User: Which surface of the Aeromonas antitermination protein does this antibody Fv cover?

Target: MALKALAALAVQHFCRTVDTPGAACHPQFCRGRGVIRDLELSRLHGKVIDKTCRRCNGTGLRPIPGIQIRRAIEPLLGTLTRGEWERQWYPLYQAVLAWCHVQESEVEAFYKRVTAA

Starting design: VH: QVQLKESGPGLVAPSQSLSITCTVSGLSLTGSNVNWVRQPPGKGLEWLGMIGNGGDKYYNSTLKSRLSISKDNSKSQIFLKMNSLQTIDDARYYCVRQHQGDHYFDYWGQGTLVTVSA VL: QAVVTQESALTTSPGETVTLTCRSSTGADAGGPYVNWVQEKPDHLFTGLIGATSNRVPGVPARFSGSLIGDKAALTITGAQTEDEAIYFCALELPDYDVFGGGTKLTVL

In silico complex, binder last:
């Protein structure tokens, strides 16, 4: 029950896009790309090398506060200790969200391949 | 139950290198960025750098040529190396967990005092 | 490098509301900068209070709140208590680095 609710919440948050008003990571950071240029490594290796954006941590989307997620599931579980939240439930939420992003990326890569000239 | 513990040399000779190990227990590093911060005696905090879950690194630009941050996920350890120490590097050095989703610096180690002297 | 400025010291009394501020030389706007707040007590006891400007760390008392007021980030303690006497640091998150303010010594008399 609670696991399904957590997964549904992660999918709901995944359905935000960079075009959703206010959802794209800030322009000073990655502007929805999830990565920024690693200038030093790029110079050292003579090619474009990127690193994970430290604001969105790769999602391209502004972070959703963890308290918002925790408040949504506590009615189903009872009050969580900080340890239960940090070691069990929040990592599961993040894993579902990450899985959604991987599926999206794989579909996009396939689409680009089949439509490339 | 969450603990970060710094282990360092205490005393370092001028021009030598500093190596500090941060050992993390009670916390998965998934969902965490680990930062290094120092506090010189009687002064405020200075951010040194960060290593992300995937190993990407960020460094304080004024110190970048002397700093190296790395980690060993299998041991839950994060490492700070700083070269060419001088007395201006006297400080208490901390490893600090930053929550990736909410960005707070919520778990701090006790710090390890580093003194540069002959 | 950005410079982050905080009040050097503030004094309040138990039960009063006090606001500490954190200003960046590059300015803060509502959608851009994240400001983190950290409390230091004797002997080098650091605890996090606020992340991303307004996200309270679980377990931090509700009297602590973070916000943006104009071009500054603010930590507000609503109904200060004697145990709130401490040094408070803010940290500004920038794309390539973080910058700490100089810290505010809060005295509760």

Model: It covers a basic loop carrying R54, R55 and N57, the neighboring strand at K51 and T52, a loop around P65, and a helical face bearing R82, E86 and Y90. Target residues have no prefix, while H: and L: mark the binder's heavy and light chains, each numbered sequentially. All structures and outcomes are computed, not measured, with binding judged by how a structure predictor rates each variant's interface.

User: What does the first trial, H:G101L+L:P95T, do?

Model: It is predicted to weaken binding. H:G101 in CDR-H3 grazes P63, I64 and Y90, and L:P95 in CDR-L3 rests against Q28 and F29. Leucine adds bulk and threonine frees the backbone, but the variant has no reliable pose to show which matters.

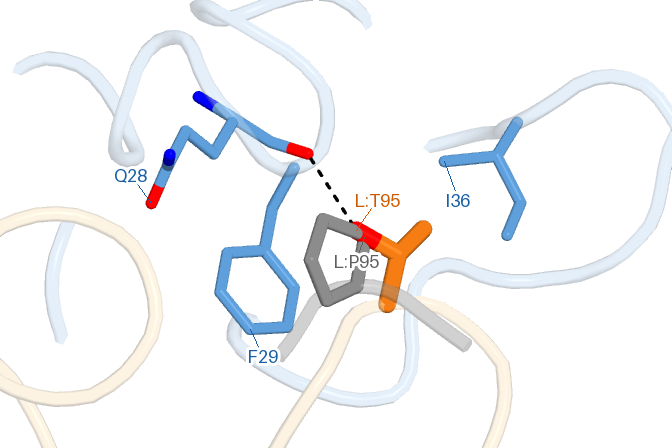
L:P95T beside Q28, F29 and I36, with the old side chain gray, the new one orange and target residues blue. Here and below, any dashes link polar atoms that lie close in one sampled model; only those that persist from model to model count as bonds in the text.

User: And H:G31N+L:P95T?

Model: Predicted binding is weaker. H:G31 in CDR-H1 has no steady contact to lose, while the proline ring against F29 is again removed. The docking is uncertain, leaving the cause open.

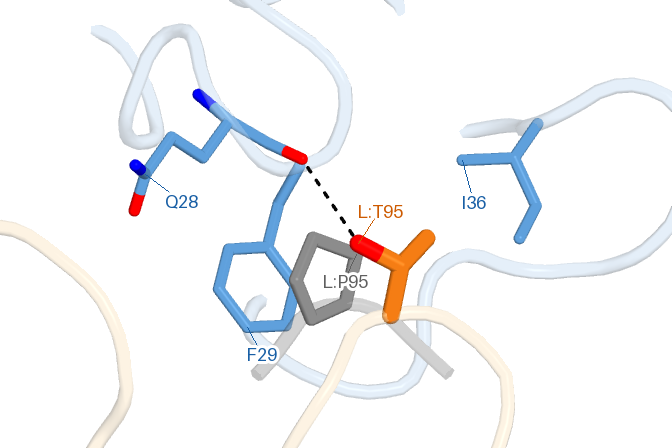
L:P95T with target residues Q28, F29 and I36.

User: How does H:Q100K+L:V57Y fare?

Model: It is far inferior by the score, with no dependable pose. H:Q100 lies against N57, and L:V57 in CDR-L2 brushes R82. Lysine may be unwelcome beside a basic loop, or tyrosine too large.

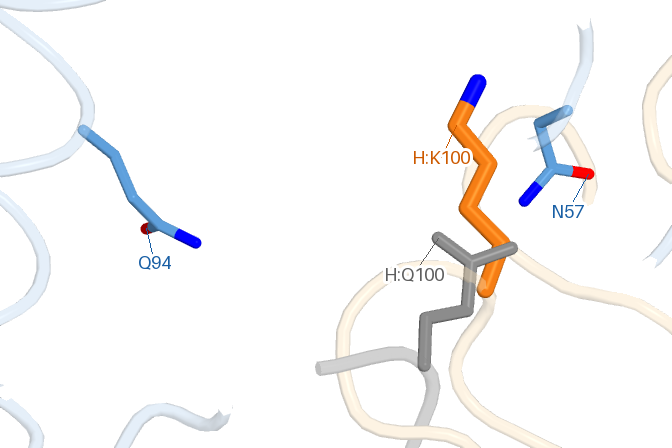
H:Q100K near N57 and Q94.

User: What about H:G31N+H:G101L+L:P95T together?

Model: The combination is predicted to impair binding. Enlarging both glycines while replacing the proline beside Q28 and F29 again leaves the binder's placement unclear. L:P95T recurs in these setbacks, but never alone, so it cannot be singled out.

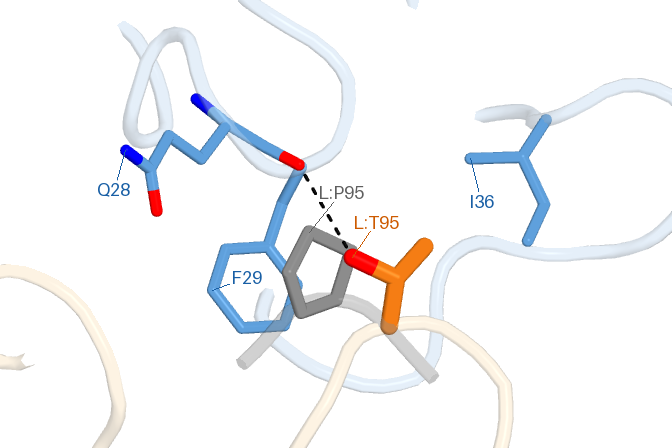
L:P95T shown with Q28, F29 and I36.

User: And H:G31A+L:P58G+L:Y97F?

Model: This is inferior by the score. L:P58 skims R70 and R82, L:Y97 skims R54, and H:G31 has no regular partner. Such slight contacts explain little, and the new arrangement is unresolved. The starting sequence remains the best design so far.

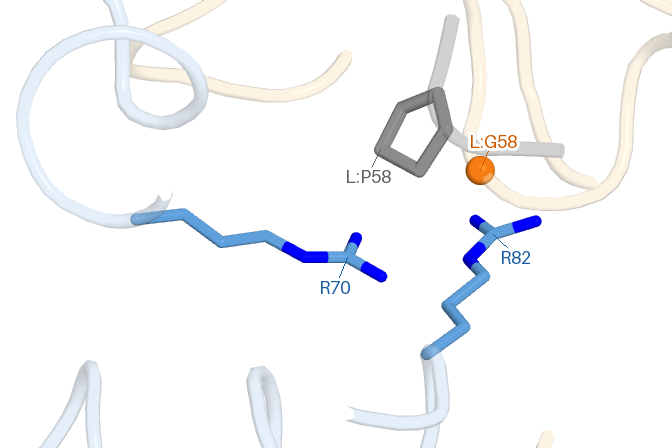
L:P58G beside R70 and R82.

User: What happens with H:Y58E+H:G101E+L:L94M?

Model: It is predicted to be severely damaging, and no trustworthy pose emerges. H:Y58 in CDR-H2 lies across I36, K51 and R54 and hydrogen-bonds to the T52 backbone. Glutamate suits the local charge but probably cannot replace that broad ring. The other changes add charge near Y90 and alter a residue whose backbone binds R54, so blame is uncertain.

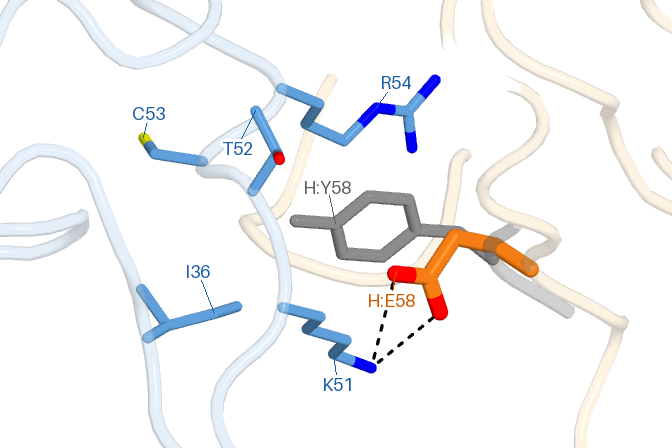
H:Y58E with I36, K51, T52, C53 and R54.

User: What about H:D102R alone?

Model: Predicted binding is much weaker. H:D102 sits against P65 and hydrogen-bonds to the G66 backbone. The variant cannot be placed reliably, but a long, positive arginine plausibly fails to reproduce the short aspartate's fit.

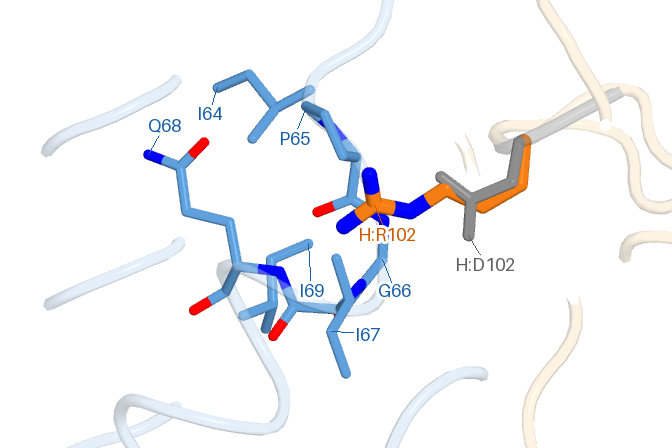
H:D102R laid onto the earlier design's pose, beside target residues I64 through I69.

User: And H:D106S+L:G32F+L:P95T?

Model: This is predicted to improve binding and becomes the best design so far. H:D106 forms a salt bridge with R82 but sits near the like-charged E86. Serine binds R82 through its backbone and presumably relieves the repulsion. L:T95 trades proline's packing for a hydrogen bond to the Q28 backbone, while L:F32 loses glycine's backbone bonds to H26 and R55 without finding a steady partner.

Elsewhere, H:Y104 gains a hydrogen bond to E86, the L:Y97 backbone gains one to R54, and L:N55 leaves P65. This trial alone cannot divide the credit.

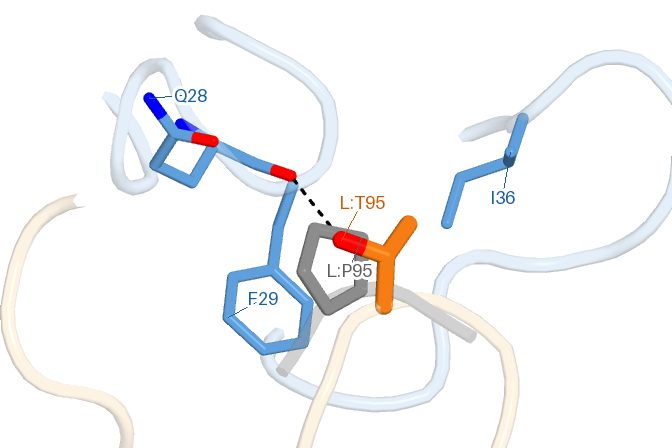
L:P95T next to Q28, F29 and I36.

User: On that design, what does H:L27Q+H:D56Q+H:G101K do?

Model: It is predicted to weaken binding sharply, leaving the pose in doubt. H:L27 leans on E86, H:D56 touches K51 and hydrogen-bonds to T52, and the H:G101 backbone now binds Y90. Removing an acid and adding a base probably suits this arginine-rich surface poorly, though no change is isolated.

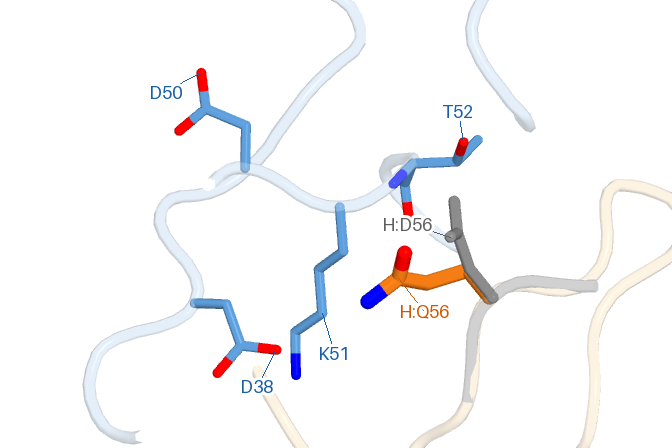
H:D56Q laid onto the earlier design's pose, near D38, D50, K51 and T52.

User: How about H:K57L+L:Y97A?

Model: The pair is predicted to be tolerated, with about the same result, and is not carried forward. H:L57 makes a backbone hydrogen bond to K51, which the lysine only grazes, while H:N33 loses its bond to N57. L:A97 keeps the backbone bond to R54, suggesting the tyrosine ring is dispensable.

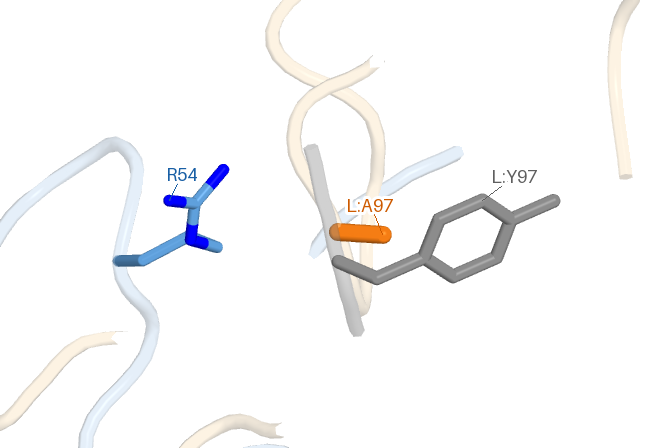
L:Y97A beside R54.

User: And H:G101T+L:P58G?

Model: It is far inferior by the score and docks ambiguously. L:P58 now nestles against R82 and W85, and glycine would give up both that surface and proline's rigidity. A branched threonine could also disturb the H:G101 backbone bond to Y90.

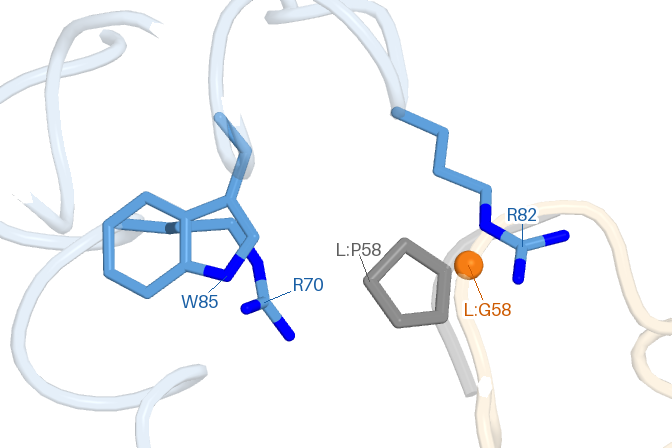
L:P58G laid onto the earlier design's pose, with R70, R82 and W85.

User: What follows from H:Q100V+H:S106D?

Model: Predicted binding is much weaker, with no credible pose. H:Q100 hydrogen-bonds to N57 through both side chain and backbone, and valine lacks the side-chain amide. Replacing H:S106, whose backbone binds R82, also returns a negative charge to the vicinity of E86.

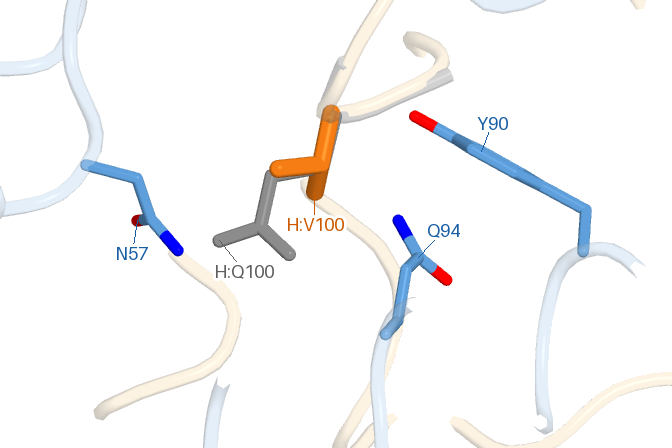
H:Q100V with N57, Y90 and Q94.

User: And H:N33H+H:Y58E+L:Y97W?

Model: These changes are predicted to impair binding greatly. H:N33 hydrogen-bonds to N57, H:Y58 covers K51 and R54 while bonding to the target backbone, and L:Y97 binds R54 through its own backbone. The new contacts are unknown. Both variants with H:Y58E fare very poorly, which hints that the ring matters without proving it.

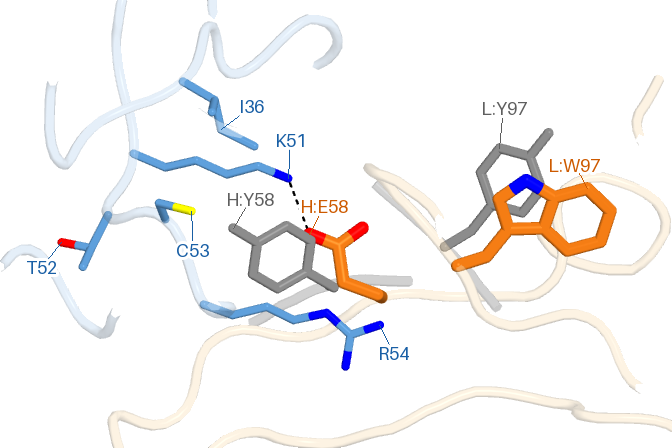
H:Y58E and L:Y97W near I36, K51, T52, C53 and R54.

User: What does H:S106D do by itself?

Model: It is predicted to weaken binding. Serine's backbone bond to R82 disappears, and aspartate makes no lasting contact. H:R97 and H:Y104 also lose E86, and H:Y107 loses R82. This isolates a benefit of serine here, probably because an acid beside E86 unsettles the patch. The milder drop also suggests H:Q100V adds harm in the paired trial.

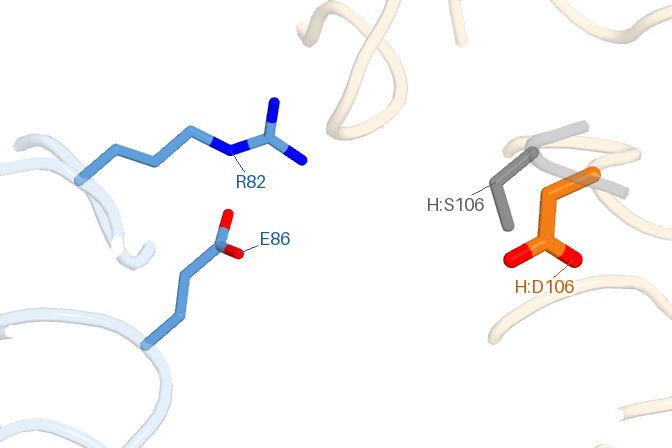
H:S106D with R82 and E86.

User: What about L:Y34W?

Model: It is predicted to strengthen binding, giving a new best design so far. In CDR-L1, the tyrosine packs against R55, whereas tryptophan keeps that contact and reaches P63. The larger ring likely helps by covering both arginine and proline, which each pair well with aromatic faces.

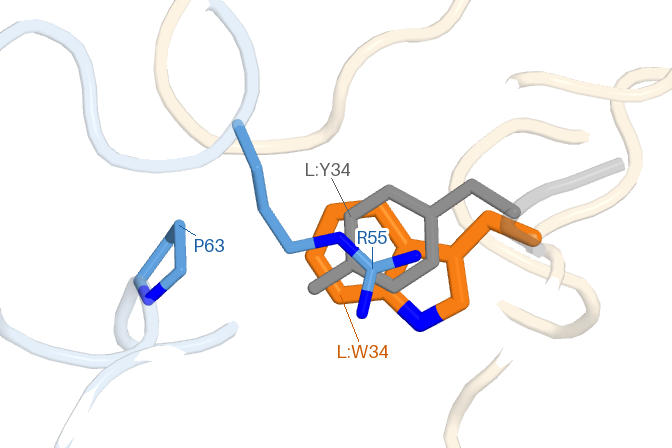
L:Y34W beside R55 and P63.

User: And H:G52P+H:G101L on top of that?

Model: The pair is superior by the score and is carried forward. H:G101 only brushes P63 and Y90, but leucine settles against the Y90 ring. H:P52 lightly touches N57, where glycine has no steady contact, and H:Q100 loses its backbone bond to N57. Hydrophobic packing may explain the gain, though proline could stiffen CDR-H2. H:G101L also appears in earlier setbacks, so its value may depend on the surrounding sequence.

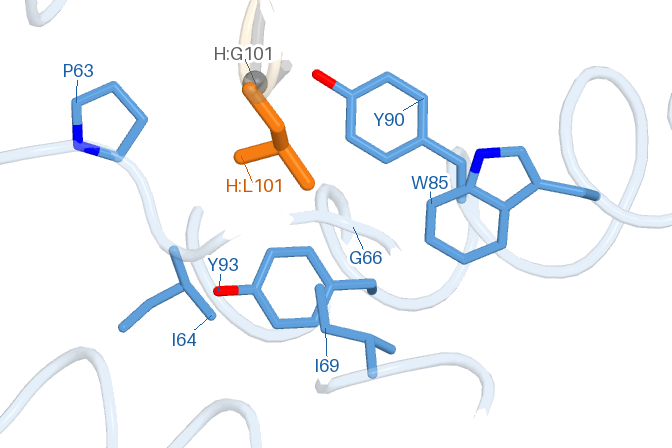
H:G101L among P63, I64, G66, I69, W85, Y90 and Y93.

User: How does H:Y107R fare?

Model: It is predicted to be highly damaging. The tyrosine lies against R82 and E86, while arginine holds neither, perhaps because R82 repels it. The losses spread: H:V2 leaves R87, H:R97 loses its salt bridge to E86, and H:L101 leaves Y90.

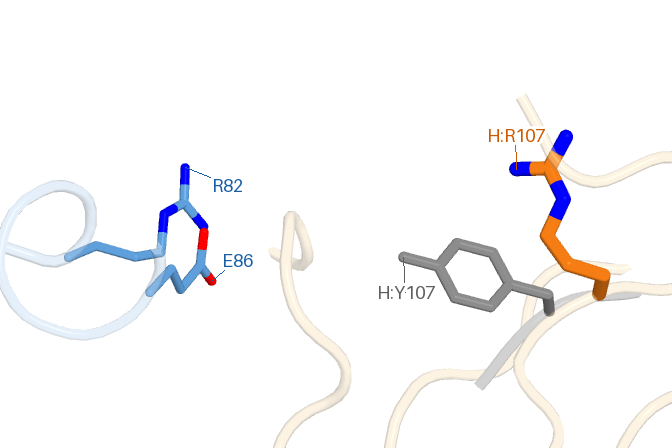
H:Y107R beside R82 and E86.

User: Which design is best overall?

Model: The one carrying H:G52P+H:G101L+H:D106S+L:G32F+L:Y34W+L:P95T. Its predicted binding is much stronger than the start's, with a moderately confident interface.

Final design: VH: QVQLKESGPGLVAPSQSLSITCTVSGLSLTGSNVNWVRQPPGKGLEWLGMIPNGGDKYYNSTLKSRLSISKDNSKSQIFLKMNSLQTIDDARYYCVRQHQLDHYFSYWGQGTLVTVSA VL: QAVVTQESALTTSPGETVTLTCRSSTGADAGFPWVNWVQEKPDHLFTGLIGATSNRVPGVPARFSGSLIGDKAALTITGAQTEDEAIYFCALELTDYDVFGGGTKLTVL

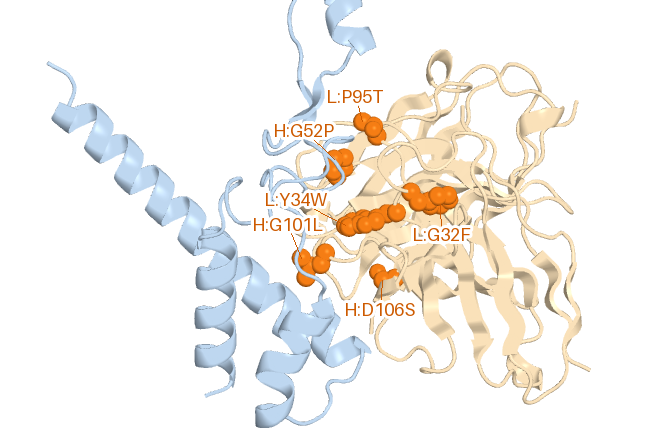
The final complex, with the target pale blue, the binder pale orange and side chains that differ from the start as orange spheres.

User: What does this target want from a binder?

Model: The predictions favor acids and aromatic rings around its basic stretch. L:E93, L:D96 and L:D98 pair with R55, K51 and R54, while H:D56 binds T52. H:Y58 and L:W34 supply broad rings, and H:H103 also holds R55. The amides H:N33 and H:Q100 meet N57, and the short acid H:D102 fits at P65 and G66.

On the helical face, they favor neutral H:S106, aromatic H:Y107, H:R97 and H:Y104 engaging E86, and, in this background, hydrophobic H:L101 against Y90. The clearest things to avoid are arginine at H:102 or H:107 and aspartate at H:106. Replacing H:Y58, H:D56, H:Q100 or L:P58 also looks risky, though that evidence comes only from combined changes.